A nanobody against a zinc-binding dehydrogenase from Pseudomonadota

This site on the zinc-binding dehydrogenase mixes acidic side chains, nonpolar patches and the exposed backbone of a strand. A binder must cover the nonpolar surface while replacing the hydrogen bonds that polar groups lose when water is displaced. All structures and binding effects here are computed estimates, which only experiments could confirm.

Target: MRTSADAVSRNTSKRIFATILTKGLTAWMAINAMAKPGEGDHALVQGASGGVGNLLARWLRARGITVIGTGSQRKLADLEQAVDHAFAYETVALDEHIRTLAPNGVDIVYELVGATTFATTLGVIRDGGTIAVIGAASGGAAIDETGLSRRGIRLVRGSTGQHVTKDNLQAAADEVFDAWRNGVFGTVSARKYPLPEAQLAHADILERRGDGPTVLVP

Starting nanobody: QVQLVESGGGLVQAGGSLRLSCAASGRIDGILQFGWFRQAPGKERDIVAAISMASSRTYYADSVKGRFTISRDNAKNTVYLQMNSLKPEDTAVYYCNALYLESRGTRTTYSWGQGTQVTVSS

This is the structural model for those sequences.
């Protein structure tokens, strides 16, 4: 009985650890390599109820950024926990509401959804702002780069393989785990589910760069 | 805090009409949007209609377009859902919803009413 409960607890910790590392590295890339926010900035996270988007939004808030986030109506309660201003994708006049919060437009958009949200992104990003294209859950958007350039908008694309390299992987992983230990990512606490540091330092980190479902053993 | 109270539900024959009301009270000056949602037994809560407070832009679900009309009376802080040509599949609990900006502008919040039953008999 106790042995079975201990085994279930360890398996739960491994899955939480793998989820945090995988998604956390993507969020780290977004904030530190693609579009680093300044204090007092407004950021829009398109897809903030999803796994990467949720961690990203929470991390941005921990850095003092005002976070606007979109997500599915079904996940609105979780989204409200992660962001300062939560909007369901189904919200009428979403561009208008975001402009109420940021009259000159938002400073950064982290775009994880793509085709279905990009028109709103264009309507709310300020001239001179930055769009970080991290994902395309609804398909890739057709992007008019000349139009963005005319507005002074910086478009940053890429994958974790391009931005999380051998030279920065350990530092990125350390920041992810520090954020997790300090409760930045919310309902999963380092006090309840401690991370196995030996697994982080070696082959698992290098093998997990940018990708697949790997369960890390404590 | 925004409080919402729905009224106007009841039993009606197919083809009939009902008008739902949602009275808002409390901190109402920050409301950005009103919406009507419905939930049939065993189903998820679905959006029916919404109206923006600033521009009066509206949304209607495809299943109700042309039959339902959302409107508001700012003097009474009330939003309405006029439901015409009702069908048995419109049977549900109808919820009023408000999206509002808190007084310091640091957060947005969703408030829900308790719901009002609409039953459409064949």
């Amino acid at each position: 009985m106790r042995t079975s409960a201990d085994a279930v607890s360890r398996n739960t910790s491994k899955r939480i650890f793998a989820t945090i590392l995988t998604k956390g590295l993507t969020a780290w890339m977004a904030i530190n390599a693609m579009a680093k926010p300044g204090e007092g900035d407004h950021a829009l996270v398109q897809g903030a109820s999803g796994g990467v988007g949720n961690l990203l939004a929470r991390w941005l808030r921990a850095r003092g950024i005002t976070v606007i986030g979109t997500g599915s109506q079904r996940k609105l309660a979780d989204l409200e926990q992660a962001v300062d201003h939560a909007f369901a994708y189904e919200t009428v006049a979403l561009d208008e509401h975001i402009r109420t919060l940021a009259p000159n437009g938002v400073d950064i958009v982290y775009e994880l959804v793509g085709a279905t949200t990009f028109a709103t992104t264009l309507g709310v990003i300020r001239d001179g702002g930055t769009i970080a294209v991290i994902g395309a859950a609804s398909g890739g958007a057709a992007i008019d780069e000349t139009g963005l350039s005319r507005r002074g908008i910086r478009l940053v694309r890429g994958s974790t393989g391009q931005h999380v390299t051998k030279d920065n992987l350990q530092a990125a992983a350390d920041e992810v785990f520090d954020a997790w230990r300090n409760g930045v990512f919310g309902t999963v606490s380092a006090r309840k589910y401690p991370l196995p540091e030996a697994q982080l330092a070696h082959a698992d980190i290098l093998e997990r760069r940018g990708d697949g479902p790997t369960v890390l053993v404590p | 805090q925004v409080q919402l109270v729905e009224s106007g539900g009841g039993l009606v024959q197919a083809g009939g009409s009902l008008r739902l009301s949602c009275a808002a009270s409390g901190r109402i000056d920050g409301i950005l949007q009103f919406g009507w949602f419905r939930q049939a037994p065993g189903k998820e809560r679905d959006i029916v209609a919404a109206i923006s407070m600033a521009s009066s832009r509206t949304y209607y679900a495809d299943s109700v377009k042309g039959r339902f009309t959302i409107s508001r009376d700012n003097a009474k802080n009330t939003v309405y859902l006029q439901m015409n040509s009702l069908k048995p599949e419109d049977t549900a609990v109808y919820y009023c919803n408000a999206l509002y900006l808190e007084s310091r502008g640091t957060r947005t919040t969703y408030s829900w009413g308790q719901g009002t039953q609409v039953t459409v008999s064949s």

Numbering is sequential along each chain, and residues belong to the nanobody unless labelled as the target's. Each round is compared with the parent sequence, the best design up to that point.

Round 1. S52L+L101I+T108V is predicted to be strongly deleterious. In the parent, S52 in CDR2 hydrogen-bonds to target E96, L101 in CDR3 touches target L101, and T108 bonds along the target's D84–A86 stretch. The variant cannot be placed reliably, so the loss of two hydroxyls is only a possible cause.

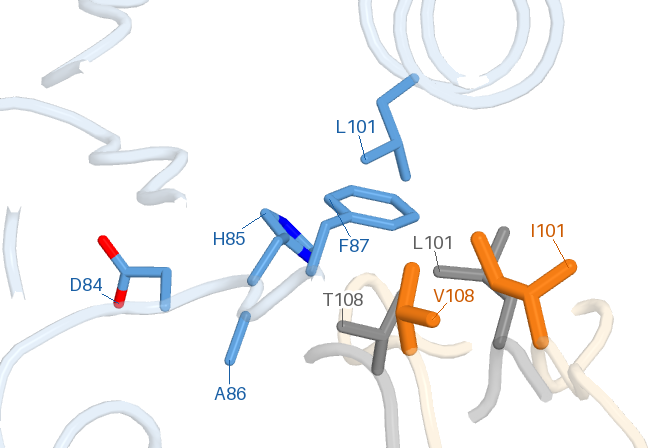
T108V and L101I near target D84–F87 and L101, with old side chains gray, new ones orange and target residues blue. Each close-up shows one of several predicted models, with close polar atoms joined by dashes; the text counts only contacts that most of the models share.

Round 2. For S52Y+R57Y+T108Y, the prediction is strongly deleterious, with no dependable binding geometry. R57 in CDR2 gives up the charge behind its salt bridge to target D95, and large rings may fit poorly where S52 and T108 sat.

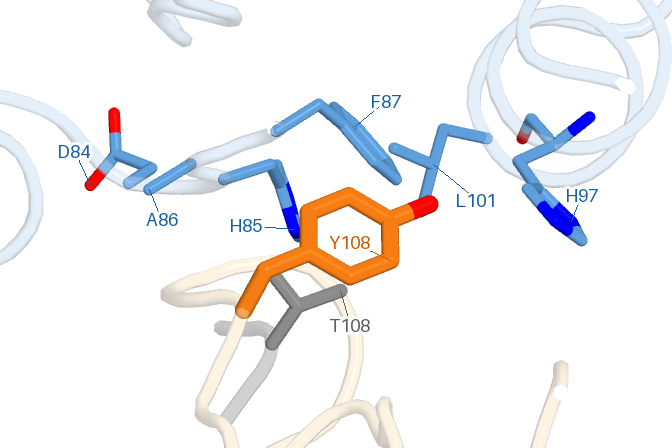
T108Y, laid onto the parent's pose, beside target D84–F87, H97 and L101.

Round 3. G105A+T106K+Y110E, all in CDR3, is predicted to be deleterious, and the nanobody shifts. Y110 lay against target L76 and bonded to the target's A86 and A88 backbone, whereas glutamate touches only target Q73. K106 trades a backbone bond to target H85 for one to target A86 and approaches the like-charged target R61. A105 makes no lasting contact.

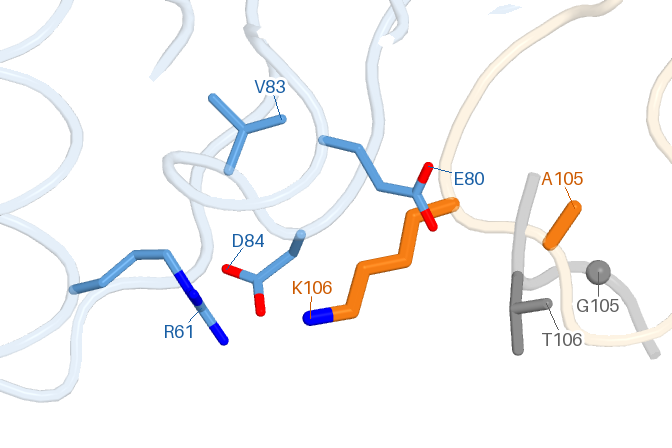
T106K and G105A near target R61, E80, V83 and D84, with the old binder laid onto the new pose.

Round 4. A deleterious effect is predicted for T58S+G105S+R107K. Like arginine, K107 bonds to the target's E80 and V83 backbone, while positions 58 and 105 remain peripheral. Elsewhere, Q33 and A50 stop packing against target V92, and S52 releases target E96. The mutated residues' own contacts do not explain these losses.

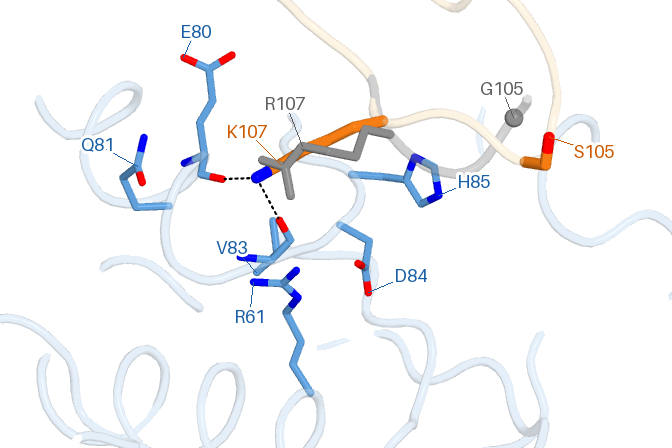
R107K and G105S near target R61, E80 and V83–H85.

Round 5. L32Q+R57L+T108F is predicted to be strongly deleterious and yields no trustworthy complex. L32 in CDR1, which rested against target H97, becomes polar, R57 loses its charge, and a bulky ring replaces T108. Any of these could be responsible.

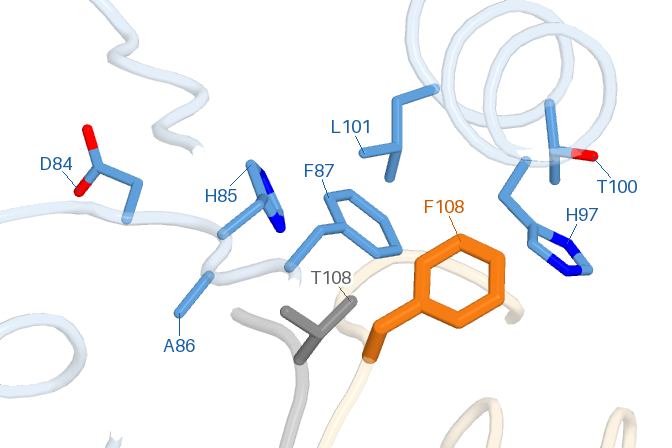
T108F beside target D84–F87, H97, T100 and L101.

Round 6. R57K+T106S+T108K is also predicted to be strongly deleterious, leaving the binding mode unresolved. The first two mutations preserve a charge and a hydroxyl. Suspicion therefore falls on the long lysine replacing T108 against the target strand, though it is not tested alone.

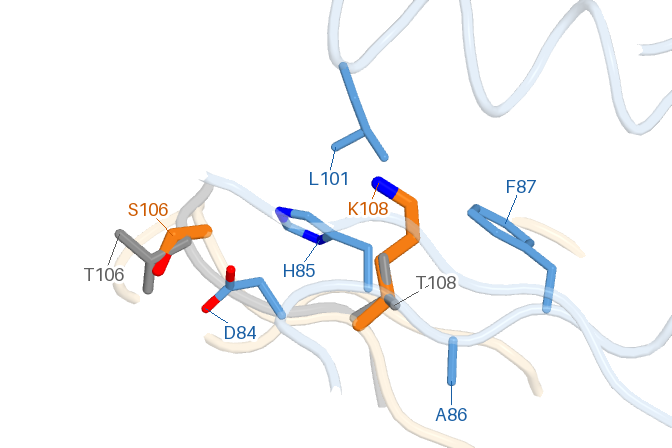
T108K and T106S near target D84–F87 and L101.

Round 7. The prediction for S52A+T58N+Y110E is deleterious. Alanine cannot supply serine's hydrogen bond to target E96. E110 still touches target L76 but loses tyrosine's bonds to the strand and brings negative charge near target E80, a likely repulsion. Position 58 still only grazes target V92.

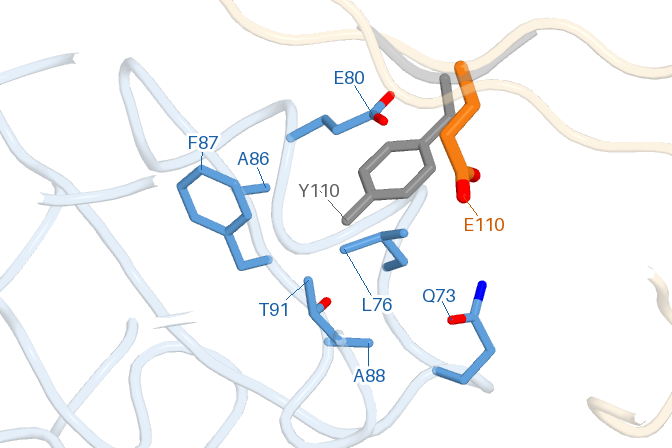
Y110E among target L76, E80 and A86–A88.

Round 8. Q33E+A54K+R104S is predicted to be beneficial and becomes the parent sequence. Q33 in CDR1 touched target V92 and bonded to its backbone. E33 keeps both interactions, adds packing against target T91, and bonds to the target's A93 backbone and H97. A carboxylate accepts hydrogen bonds well, making this the likeliest source of the gain, since K54 only brushes target E96 and S104 has no stable contact.

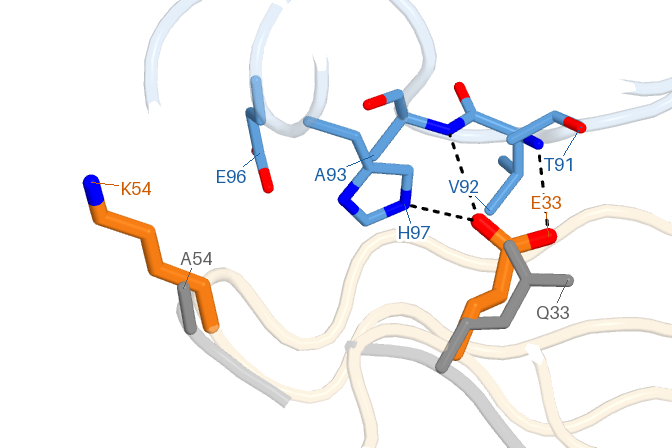
Q33E and A54K near target T91–A93, E96 and H97.

Round 9. A strongly beneficial effect is predicted for L99I+T106R+T109L, and all three CDR3 mutations are carried forward. I99 stays against target F87 and exchanges target H97 for T91, while L32 now also reaches target F87. R106 and L109 lose the threonines' hydrogen bonds to target H85 and E80, respectively. Better nonpolar packing may outweigh those losses, but the contacts do not clearly explain so large a gain.

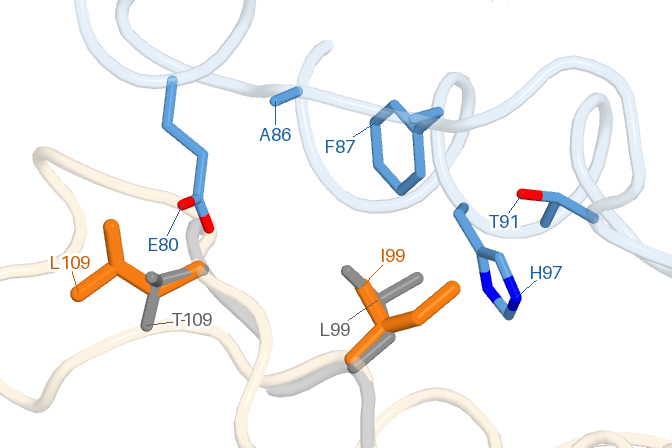
L99I and T109L near target E80, F87, T91 and H97.

Round 10. S52A+T108L+L109D is predicted to be strongly deleterious. L108 still covers target H85 and F87 but loses threonine's hydrogen bonds to target D84 and H85, suggesting that nonpolar contact alone is insufficient here. A52 drops the bond to target E96, and D109 places like charge beside target E80. L32 and I99 also disengage from target F87.

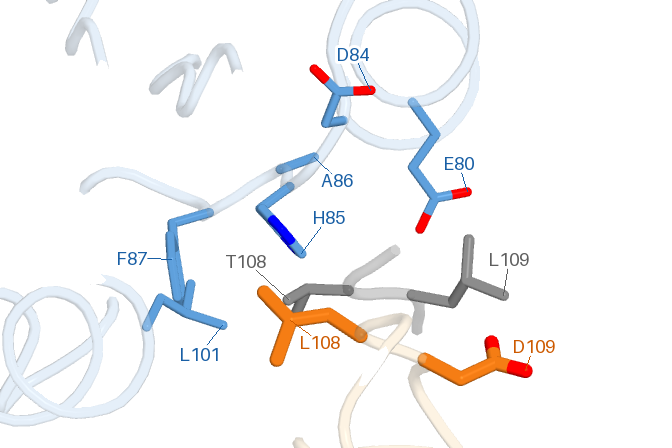
T108L and L109D near target E80 and D84–F87.

Round 11. With E33T+S52R+T58D, the predicted effect is strongly deleterious, and no credible complex emerges. Threonine is probably too short to reproduce E33's bonds to target V92, A93 and H97. Arginine complements target E96 in charge but may not fit in serine's place.

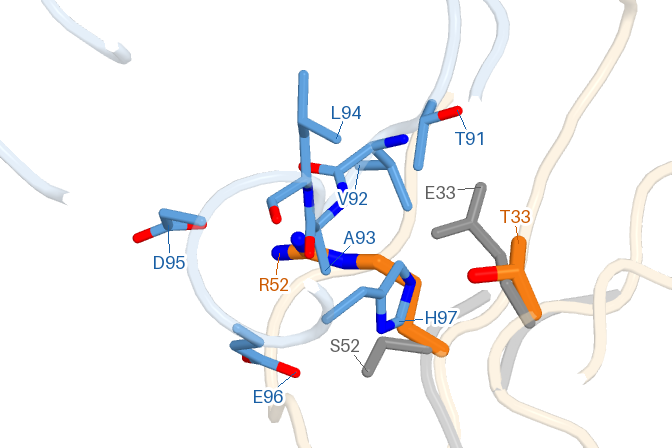
S52R and E33T, laid onto the parent's pose, beside target T91–H97.

Round 12. S55T+L109V+Y110N is predicted to be deleterious. T55 in CDR2 preserves the hydrogen bond to target E96, and V109, like leucine, only skims target E80. N110 gains a bond to target E80 but loses tyrosine's contact with target F87 and its bond to the target's A88 backbone, suggesting that the ring's reach matters.

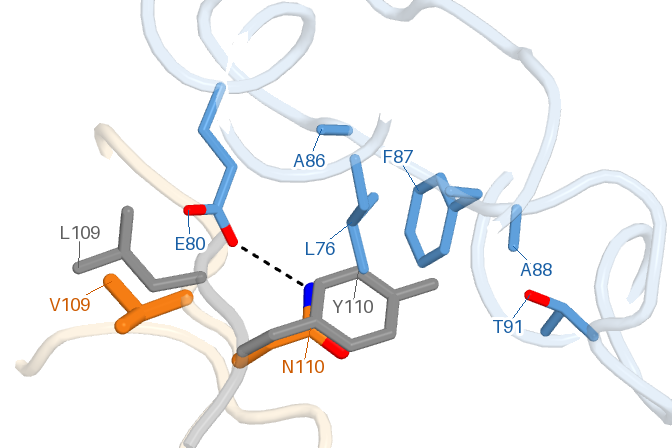
Y110N and L109V near target L76, E80, F87 and A88.

Round 13. L101V+E102T+G105P, within CDR3, is predicted to be beneficial and gives the new parent sequence. V101 has less contact with target L101 than leucine did, and neither T102 nor P105 engages the target steadily. However, T108 gains a backbone pairing with target A86, and L109 settles against target E80. The benefit may be indirect, perhaps through proline restraining the loop.

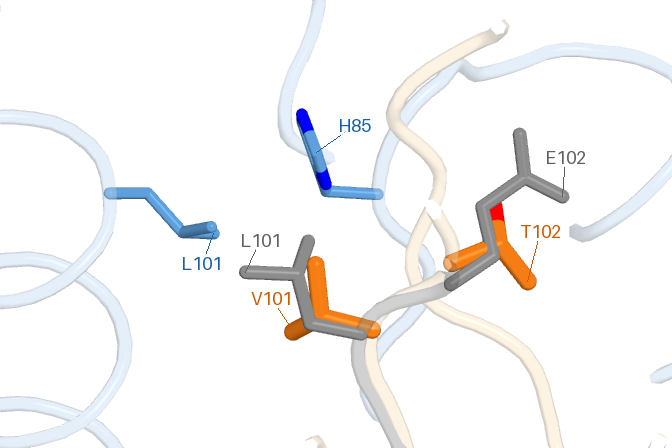
L101V and E102T near target H85 and L101.

Round 14. S103A+R106Y+L109K has a deleterious predicted effect. Where R106 touched target L101, Y106 also bonds to that residue's backbone and reaches target T66 and H85. Yet K109 loosens the packing against target E80 despite their opposite charges, E33 and I99 lose target T91, and E33 releases the target's A93 backbone. Position 103 stays out of contact. Local gains apparently fail to offset these losses.

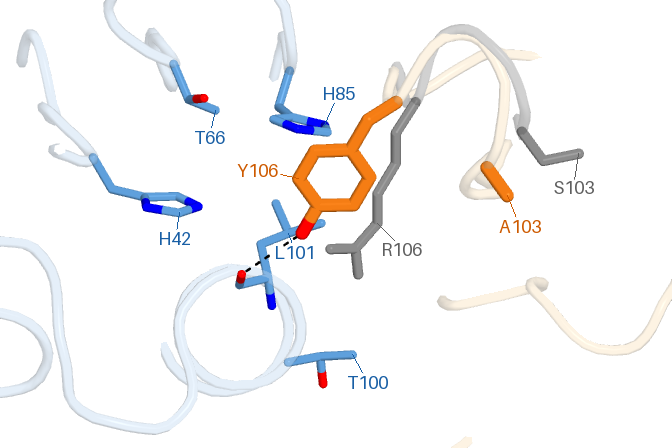
R106Y and S103A near target T66, H85 and L101.

Round 15. L32Y+R106Y+R107K is predicted to be deleterious. Y32 retains leucine's contacts with target F87 and H97 and adds target T100. Y106 lies against target H85 instead of target L101, and K107 preserves arginine's backbone partners. These modest differences leave the decline unexplained.

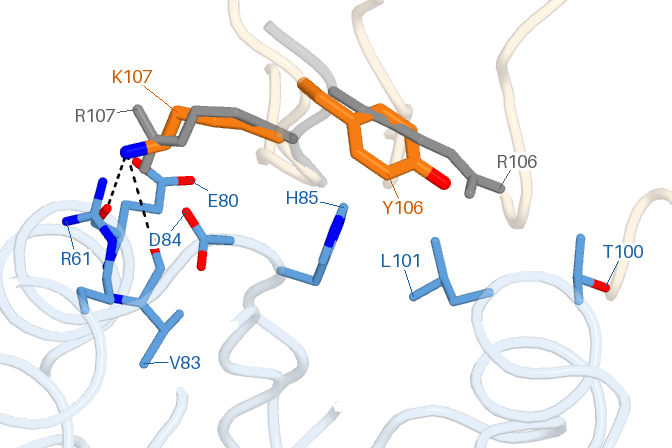
R107K and R106Y near target R61, E80, V83–H85 and L101.

The best design is that of round 13, which combines the mutations of rounds 8, 9 and 13. It has a confidently modelled interface and is predicted to improve greatly on the starting nanobody.

Final nanobody: QVQLVESGGGLVQAGGSLRLSCAASGRIDGILEFGWFRQAPGKERDIVAAISMKSSRTYYADSVKGRFTISRDNAKNTVYLQMNSLKPEDTAVYYCNAIYVTSSPRRTLYSWGQGTQVTVSS

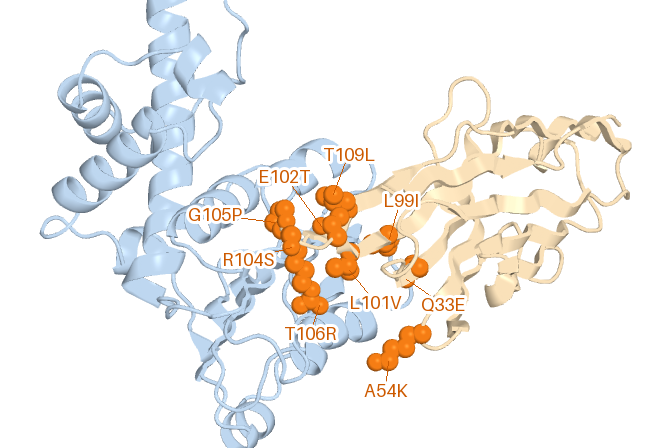
The final complex, with the target pale blue, the nanobody pale orange and side chains that differ from the start shown as orange spheres.

The predictions favor a CDR3 that pairs with the target's D84–A86 backbone through a small, hydroxyl-bearing T108. Beside it, R107 bonds to target backbone, and Y110 supplies a ring for target L76 and F87 and hydrogen bonds for target A88 and T91. Aliphatic side chains at 32 and 99 cover target F87, and leucine at 109 rests against target E80. Across the site, the favored arrangement has a carboxylate at 33 for the target's V92–A93 backbone and H97, small hydroxyl residues at 52 and 55 for target E96, and arginine at 57 for target D95 and E96.

The predictions disfavor enlarging T108 or S52 or removing their hydroxyls, replacing Y110 with a smaller polar residue, and placing acids at 109 or 110 near target E80. Because every mutation is tested alongside others, these preferences remain inferences.